# A nanobody against an Actinomadura RidA family protein

The target is a RidA family protein from Actinomadura sp.

Target sequence: MAAEIIRINPESLHETPGYHHITVAEAGRTAHLAGQCPLDRSGSLVGPGSIEAQVDQVVENALAALAAVEARPQDVVRSVIYVRSDDREDLSTAWSRLTASDLGPAFTSASTLLGVAQLGFPGQLVEVDLTAALPG

Starting nanobody: EVQLLESGGGLVQPGGSLRLSCAASGRTGSIIAMAWFRQAPGKERELVSEIFFMGDTNYADSVKGRFTISRDNSKNTLYLQMNSLKPEDTAVYYCNARVVEGADYVDYWGQGTLVTVSS

Modelled complex:
């Protein structure tokens, strides 16, 4: 059964590019995913130098992590997106690619998009941190 | 929930220009992207250009440098400036808006406006 999740954009707050200002989940089990990185199964970086290619690998990894706990992207209540860049255009590229992907419903949750100076793996440009509400 | 109305199509000679407009109405605050698609006779509908909420744009290779997408947020209107038109640009042009409704992405479409490029 899907978790009961309420998405709220109060009229007093600004319009958004698809996320909700507030995501409310009933008390219950919560899955806290580690930040998903653009590494393949062997731990190798996929898509060096390409935000879009790295987003694609992060999407694949995040979907696999959600599936492991029987969660769907729609069950995500909180997302944080990190992009290694001081260029706002790179942040927009990452957001647009993420929202257009099969992981897209996750970004209708309460979401934060940040440019950062560095990420943990060599060559890493993108990282996505998700929290999902689980049934029961 | 969102209604889209295209205008600006017509007959134009090769090398000419047209400006398409798409007026959006209804619950437009949930629009996260708008786009122009086109469908030539006997072909599949194809993406021409898109513009996202945060302002970044994309163009099909066949139109880069000739077409410019823009959006006037104050009027909720999407534009496509088409320059250096070629016969292969002949198609019905459709406005598309991608909207978030709950956790779902929903596409809304206009009825289309015909562009004919012919000598």

The site combines an N-terminal loop, around target Thr16, Pro17 and Gly18, with a helical surface that includes Ser92, Trp95, Ser96, Thr99, Gly104 and Thr108. Numbering is sequential along each chain, not by an antibody scheme. All structures here are computed rather than measured, as are the effects, which come from comparing modelled interfaces. Each step alters the template, the best design so far.

## Valine 100 to leucine, tyrosine 105 to glutamate

Introduced into the template, these CDR3 swaps produce a large predicted loss in binding. Val100 lies against target Gly18 and Thr108, while Tyr105 covers Thr99, Gly104, Pro105 and Thr108 and hydrogen-bonds to the Gly104 backbone. The variant has no reliable pose. A charge may suit this uncharged patch poorly, but either swap could be responsible.

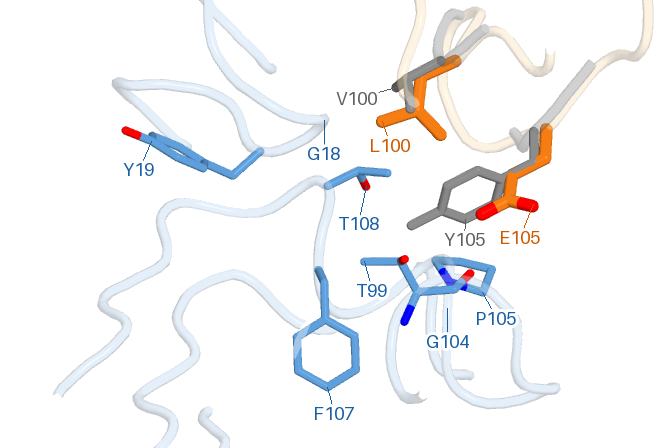
Tyrosine 105 to glutamate and valine 100 to leucine, overlaid on the earlier pose near target Gly18, Gly104 and Thr108, with old side chains gray, new ones orange and target residues blue. Each close-up shows one of several predicted models, with close polar atoms joined by dashes; some don't hold up in repeat predictions, and the text doesn't count them.

## Isoleucine 32 to asparagine, methionine 54 to phenylalanine

Carrying these swaps, the nanobody is predicted to bind more strongly. In CDR1, Ile32 simply rests on target Pro17, whereas Asn32 hydrogen-bonds to its backbone and to Thr99. In CDR2, Phe54 keeps the methionine's contacts with target Ser92 and Trp95 and adds Pro17, though a backbone bond to Arg88 goes. Binder Arg98 also gains a bond to the Thr99 backbone. Both swaps enter the template, and the credit cannot be divided.

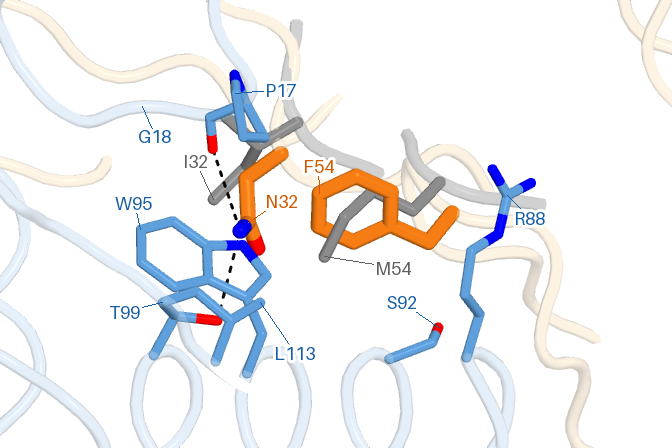
Methionine 54 to phenylalanine and isoleucine 32 to asparagine, with target Pro17, Ser92, Trp95 and Thr99.

## Valine 100 to asparagine

This variant shows a large loss in computed affinity. Valine's contacts with target Gly18 and Thr108 give way to an uncertain pose. Asparagine is similar in size, so its polarity or shape is the likely problem, and Val100 stays.

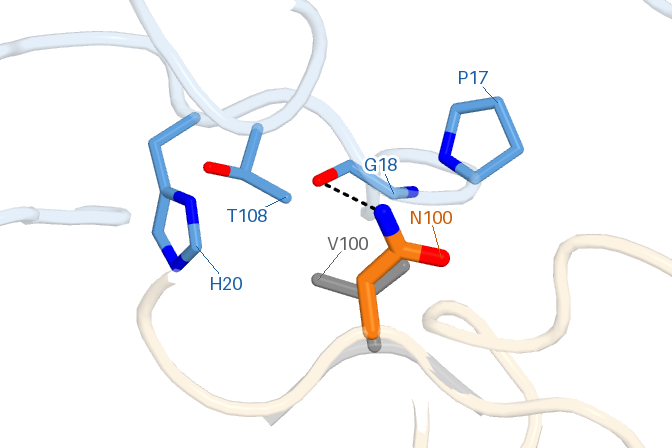
Valine 100 to asparagine, with target Gly18 and Thr108.

## Phenylalanine 53 to tryptophan

Placed in CDR2, tryptophan produces no net change in predicted binding. Phe53 touches target Thr16 and Pro17, and the larger ring retains only Pro17. Extra aromatic surface seems to buy nothing, and the template is unchanged.

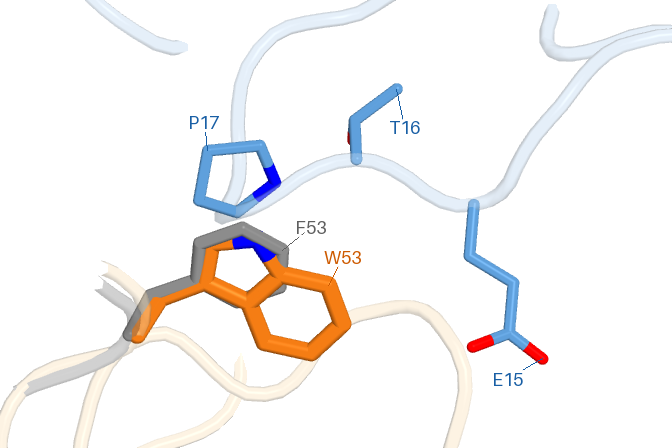
Phenylalanine 53 to tryptophan, with target Glu15, Thr16 and Pro17.

## Phenylalanine 52 to leucine

With leucine here, the nanobody is expected to bind about as well as the template. Phe52 sits against target Ser96, while leucine only grazes Ser92 and Ser96. Binder Asp56 loses its Ser92 packing and Ser96 hydrogen bond, and comes near the like-charged target Glu89. These contacts do not explain the even result, but the ring looks dispensable. The swap is not kept.

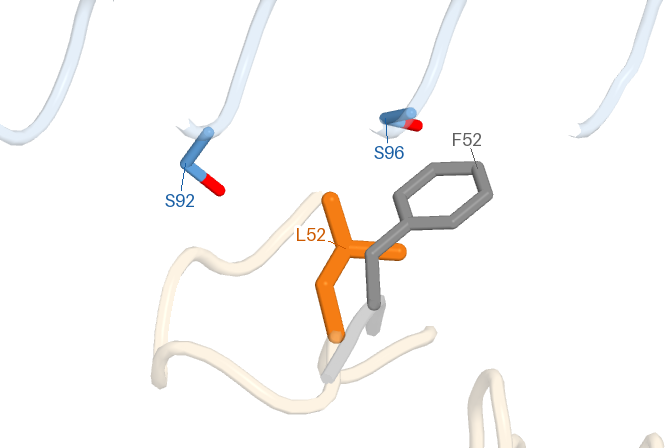
Phenylalanine 52 to leucine, with target Ser92 and Ser96.

## Tyrosine 105 to glycine

For this variant, computed affinity drops sharply. Glycine removes the ring spanning target Thr99, Gly104, Pro105 and Thr108, along with its hydrogen bond, and no dependable pose remains. Made alone, the swap suggests that this side chain is an anchor.

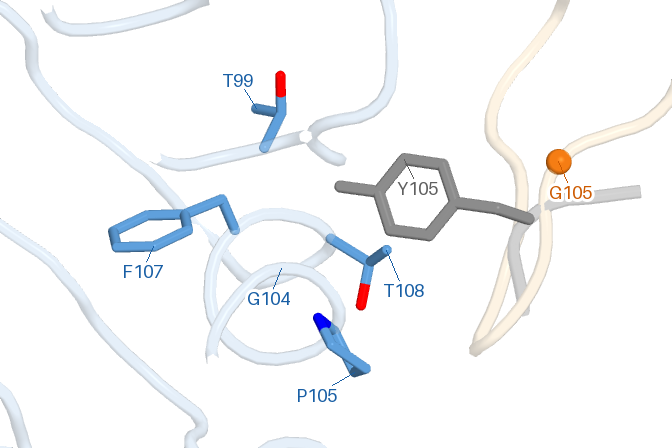
Tyrosine 105 to glycine, with target Thr99, Gly104, Pro105 and Thr108.

## Glycine 102 to leucine, tyrosine 105 to asparagine

Introduced together, these swaps produce a large loss in modelled binding. Gly102 only brushes target Arg7, His20 and Thr108, and asparagine offers little of Tyr105's broad packing surface. The variant cannot be placed with confidence. Losing the ring could be enough, so leucine's own effect is unknown.

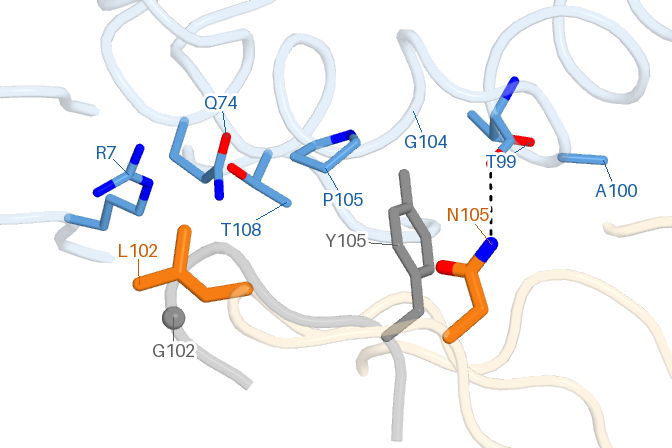
Tyrosine 105 to asparagine and glycine 102 to leucine, with target Arg7, Thr99, Gly104 and Thr108.

## Phenylalanine 54 to glutamine, glycine 102 to alanine

Carrying this pair, the nanobody is predicted to be a much weaker binder. Phe54's contacts with target Pro17, Ser92 and Trp95 are lost along with any trustworthy pose. An amide is probably a poor partner for proline and tryptophan rings, although the added methyl at binder position 102 may also matter.

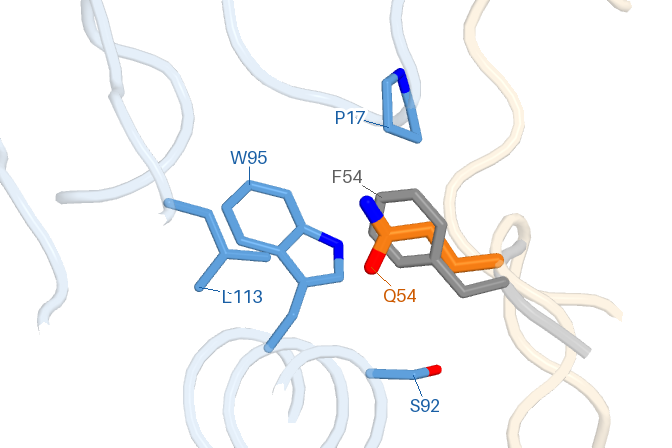
Phenylalanine 54 to glutamine, with target Pro17, Ser92, Trp95 and Leu113.

## Glycine 29 to alanine, isoleucine 31 to threonine

This CDR1 variant shows a loss in predicted affinity. Gly29 makes a backbone-to-backbone hydrogen bond with target Thr16, whereas Ala29 holds no steady contact. The pose changes, and residue 31 moves from skimming target Thr16 and Pro17 to skimming Ser96. The loop may need glycine's flexibility, but the swaps are not separated. Neither is kept.

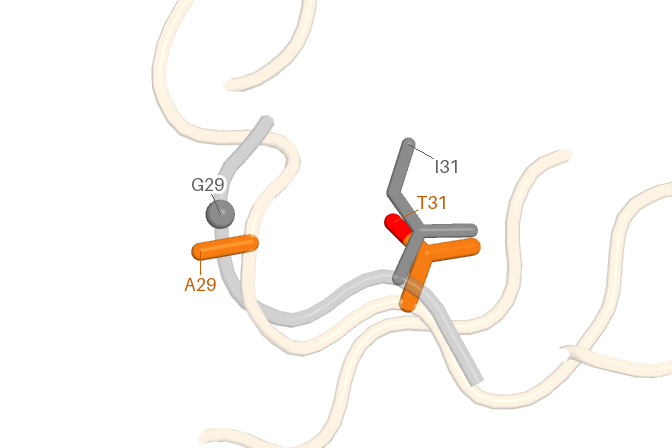
Glycine 29 to alanine and isoleucine 31 to threonine, with the old binder overlaid on the new pose and no target residue near enough to draw.

## Phenylalanine 52 to alanine, tyrosine 105 to isoleucine

In the template, these swaps produce a predicted loss in binding. Ala52 has only glancing contact with target Ser92 and Ser96, and Ile105 retains just the packing on Gly104. Binder Ser30 gains a bond to target Thr16, but Asp56, Arg98 and Ala103 lose their holds on target Ser96, Thr99 and Gln74, respectively. The shrunken footprint at 105 is the likelier cause, suggesting that hydrophobicity alone is insufficient there.

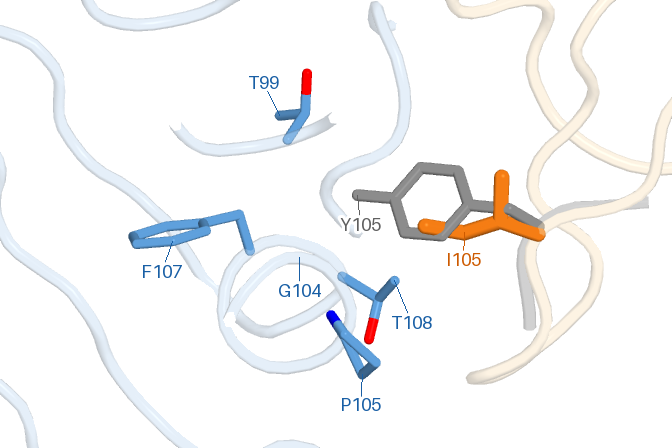
Tyrosine 105 to isoleucine, with target Thr99, Gly104, Pro105 and Thr108.

## Serine 30 to glycine, phenylalanine 52 to glycine

With both glycines, the nanobody is expected to bind more tightly. Ser30 hardly meets the target loop, whereas Gly30 forms a backbone-to-backbone hydrogen bond with Thr16. Gly52 gives up most contact with target Ser96, yet binder Asp56 gains a backbone bond to Ser92. Trimming side chains may let the main chain settle closer, though neither swap is isolated. Both join the template.

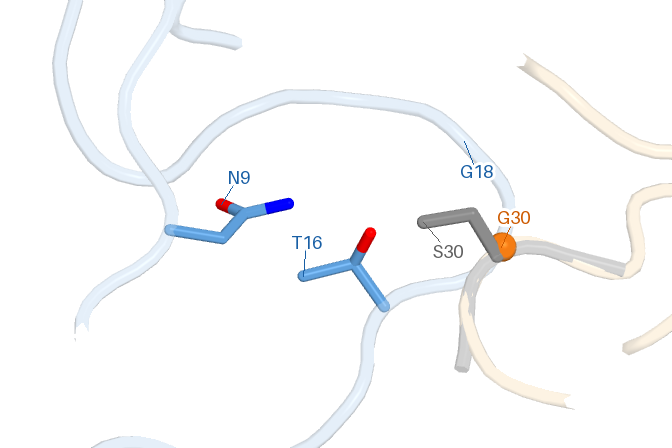
Serine 30 to glycine, with target Asn9, Thr16 and Gly18.

## Phenylalanine 54 to asparagine

Here the variant shows a steep fall in computed affinity. Phe54 now lies against target Pro17, Ser92, Trp95 and Leu113, while asparagine yields no convincing pose. Methionine and phenylalanine both support a complex and neither amide variant does, so this largely nonpolar patch appears to need a sizeable hydrophobic partner.

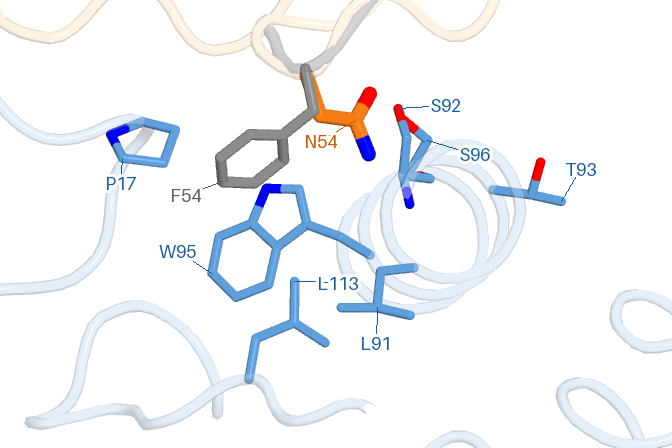
Phenylalanine 54 to asparagine, overlaid on the earlier pose near target Pro17, Ser92, Trp95 and Leu113.

## Asparagine 32 to tyrosine

Introduced into CDR1, tyrosine produces a large predicted loss in binding. Asn32 hydrogen-bonds to target Thr99, and its replacement leaves the pose unresolved. Since isoleucine is accommodated in the starting design, crowding is a better guess than the missing bond alone.

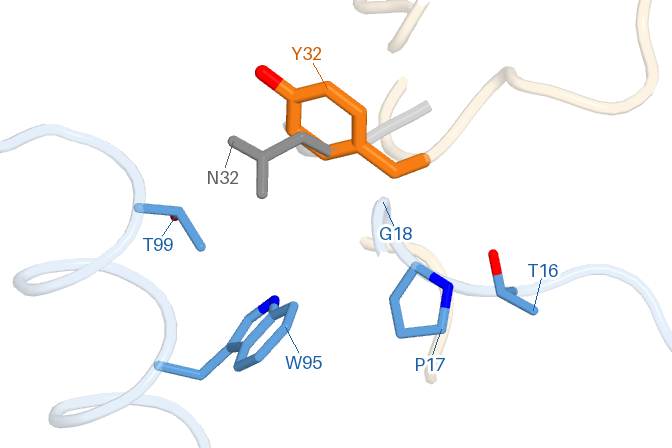
Asparagine 32 to tyrosine, with target Pro17, Trp95 and Thr99.

## Glycine 30 to proline

Carrying proline, the nanobody is predicted to be no different from the template in strength. Proline has no backbone NH, and it trades the bond with target Thr16 for packing on Gly18. Binder Asp56 also loses its hydrogen bonds to Ser92. The new packing may compensate, but Gly30 stays.

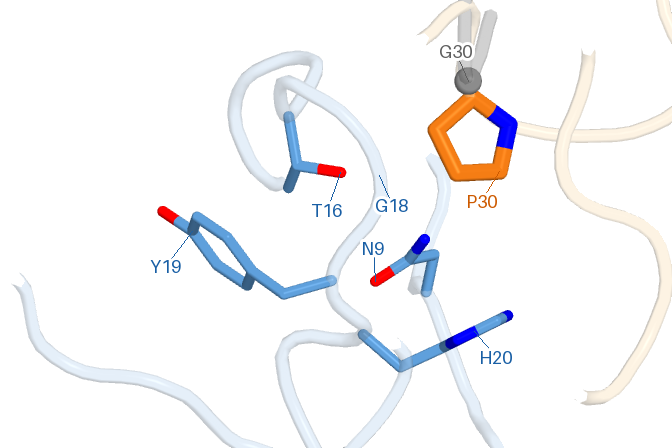
Glycine 30 to proline, with target Thr16, Gly18 and His20.

## Tyrosine 105 to tryptophan

This variant shows a gain in computed affinity. Tryptophan keeps the packing on target Thr99, Gly104 and Thr108 and the bond to the Gly104 backbone, while exchanging Pro105 for Gly18. The broader ring seems to bridge helix and loop, with its NH able to replace the hydroxyl as donor. Elsewhere in the binder, Asn32 gains packing and a hydrogen bond with target Trp95, Gly55 bonds to Ser92 through its backbone, and Arg98 releases Thr99. Trp105 enters the template.

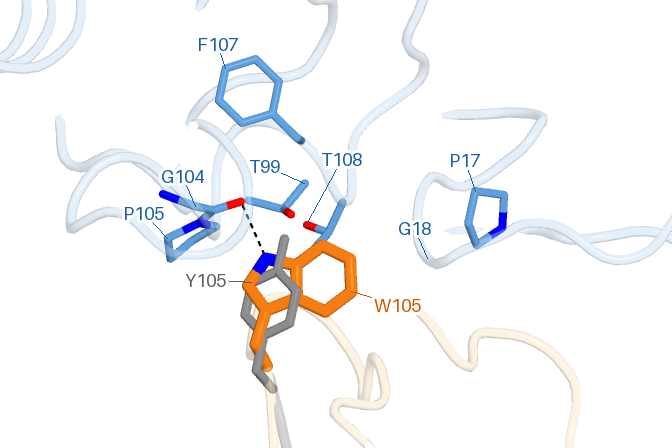
Tyrosine 105 to tryptophan, with target Gly18, Thr99, Gly104 and Thr108.

## Glycine 30 to glutamate

Placed in the template, glutamate produces a large loss in predicted binding. The backbone bond with target Thr16 dwindles to a faint contact, and binder Gly55 loses its bond to Ser92. Proline gives up the Thr16 bond without penalty, so glutamate's length or charge is the more plausible cause. The swap is dropped.

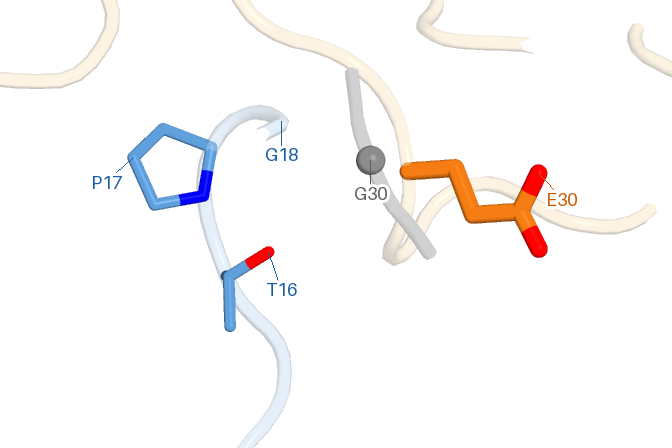
Glycine 30 to glutamate, with target Thr16, Pro17 and Gly18.

## What this target wants

The best design carries Gly30, Asn32, Gly52, Phe54 and Trp105. Its modelled interface is confident, and it is predicted to bind far better than the starting nanobody.

Final sequence: EVQLLESGGGLVQPGGSLRLSCAASGRTGGINAMAWFRQAPGKERELVSEIGFFGDTNYADSVKGRFTISRDNSKNTLYLQMNSLKPEDTAVYYCNARVVEGADWVDYWGQGTLVTVSS

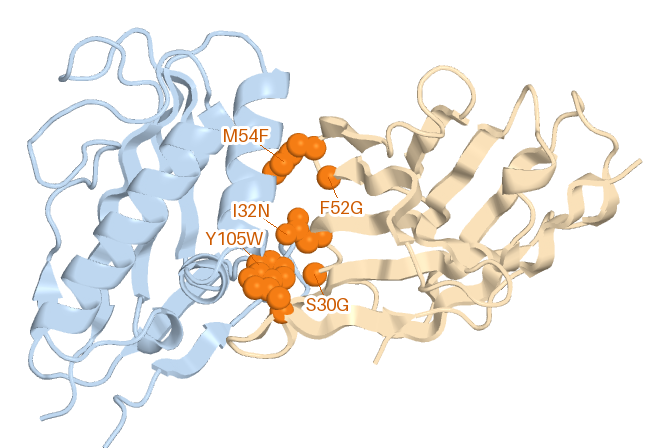
The final complex, with the target pale blue, the binder pale orange and side chains that differ from the start as orange spheres.

The predictions favor three anchors on the binder. Position 105 wants a broad aromatic that can hydrogen-bond to the target's Gly104 backbone, with tryptophan ahead of tyrosine. Position 54 wants a large hydrophobe against target Pro17, Trp95 and Leu113. Position 100 is best left as valine, against target Gly18 and Thr108.

Around them, the models favor compact residues: Asn32 bonding to target Trp95 and Thr99, glycine or proline at 30, and Asp56 beside target Ser92 and Ser96. Position 52 needs no ring, and a larger one at 53 adds nothing. The changes to avoid are small or polar replacements at the anchors, a bulky ring at 32 and glutamate at 30.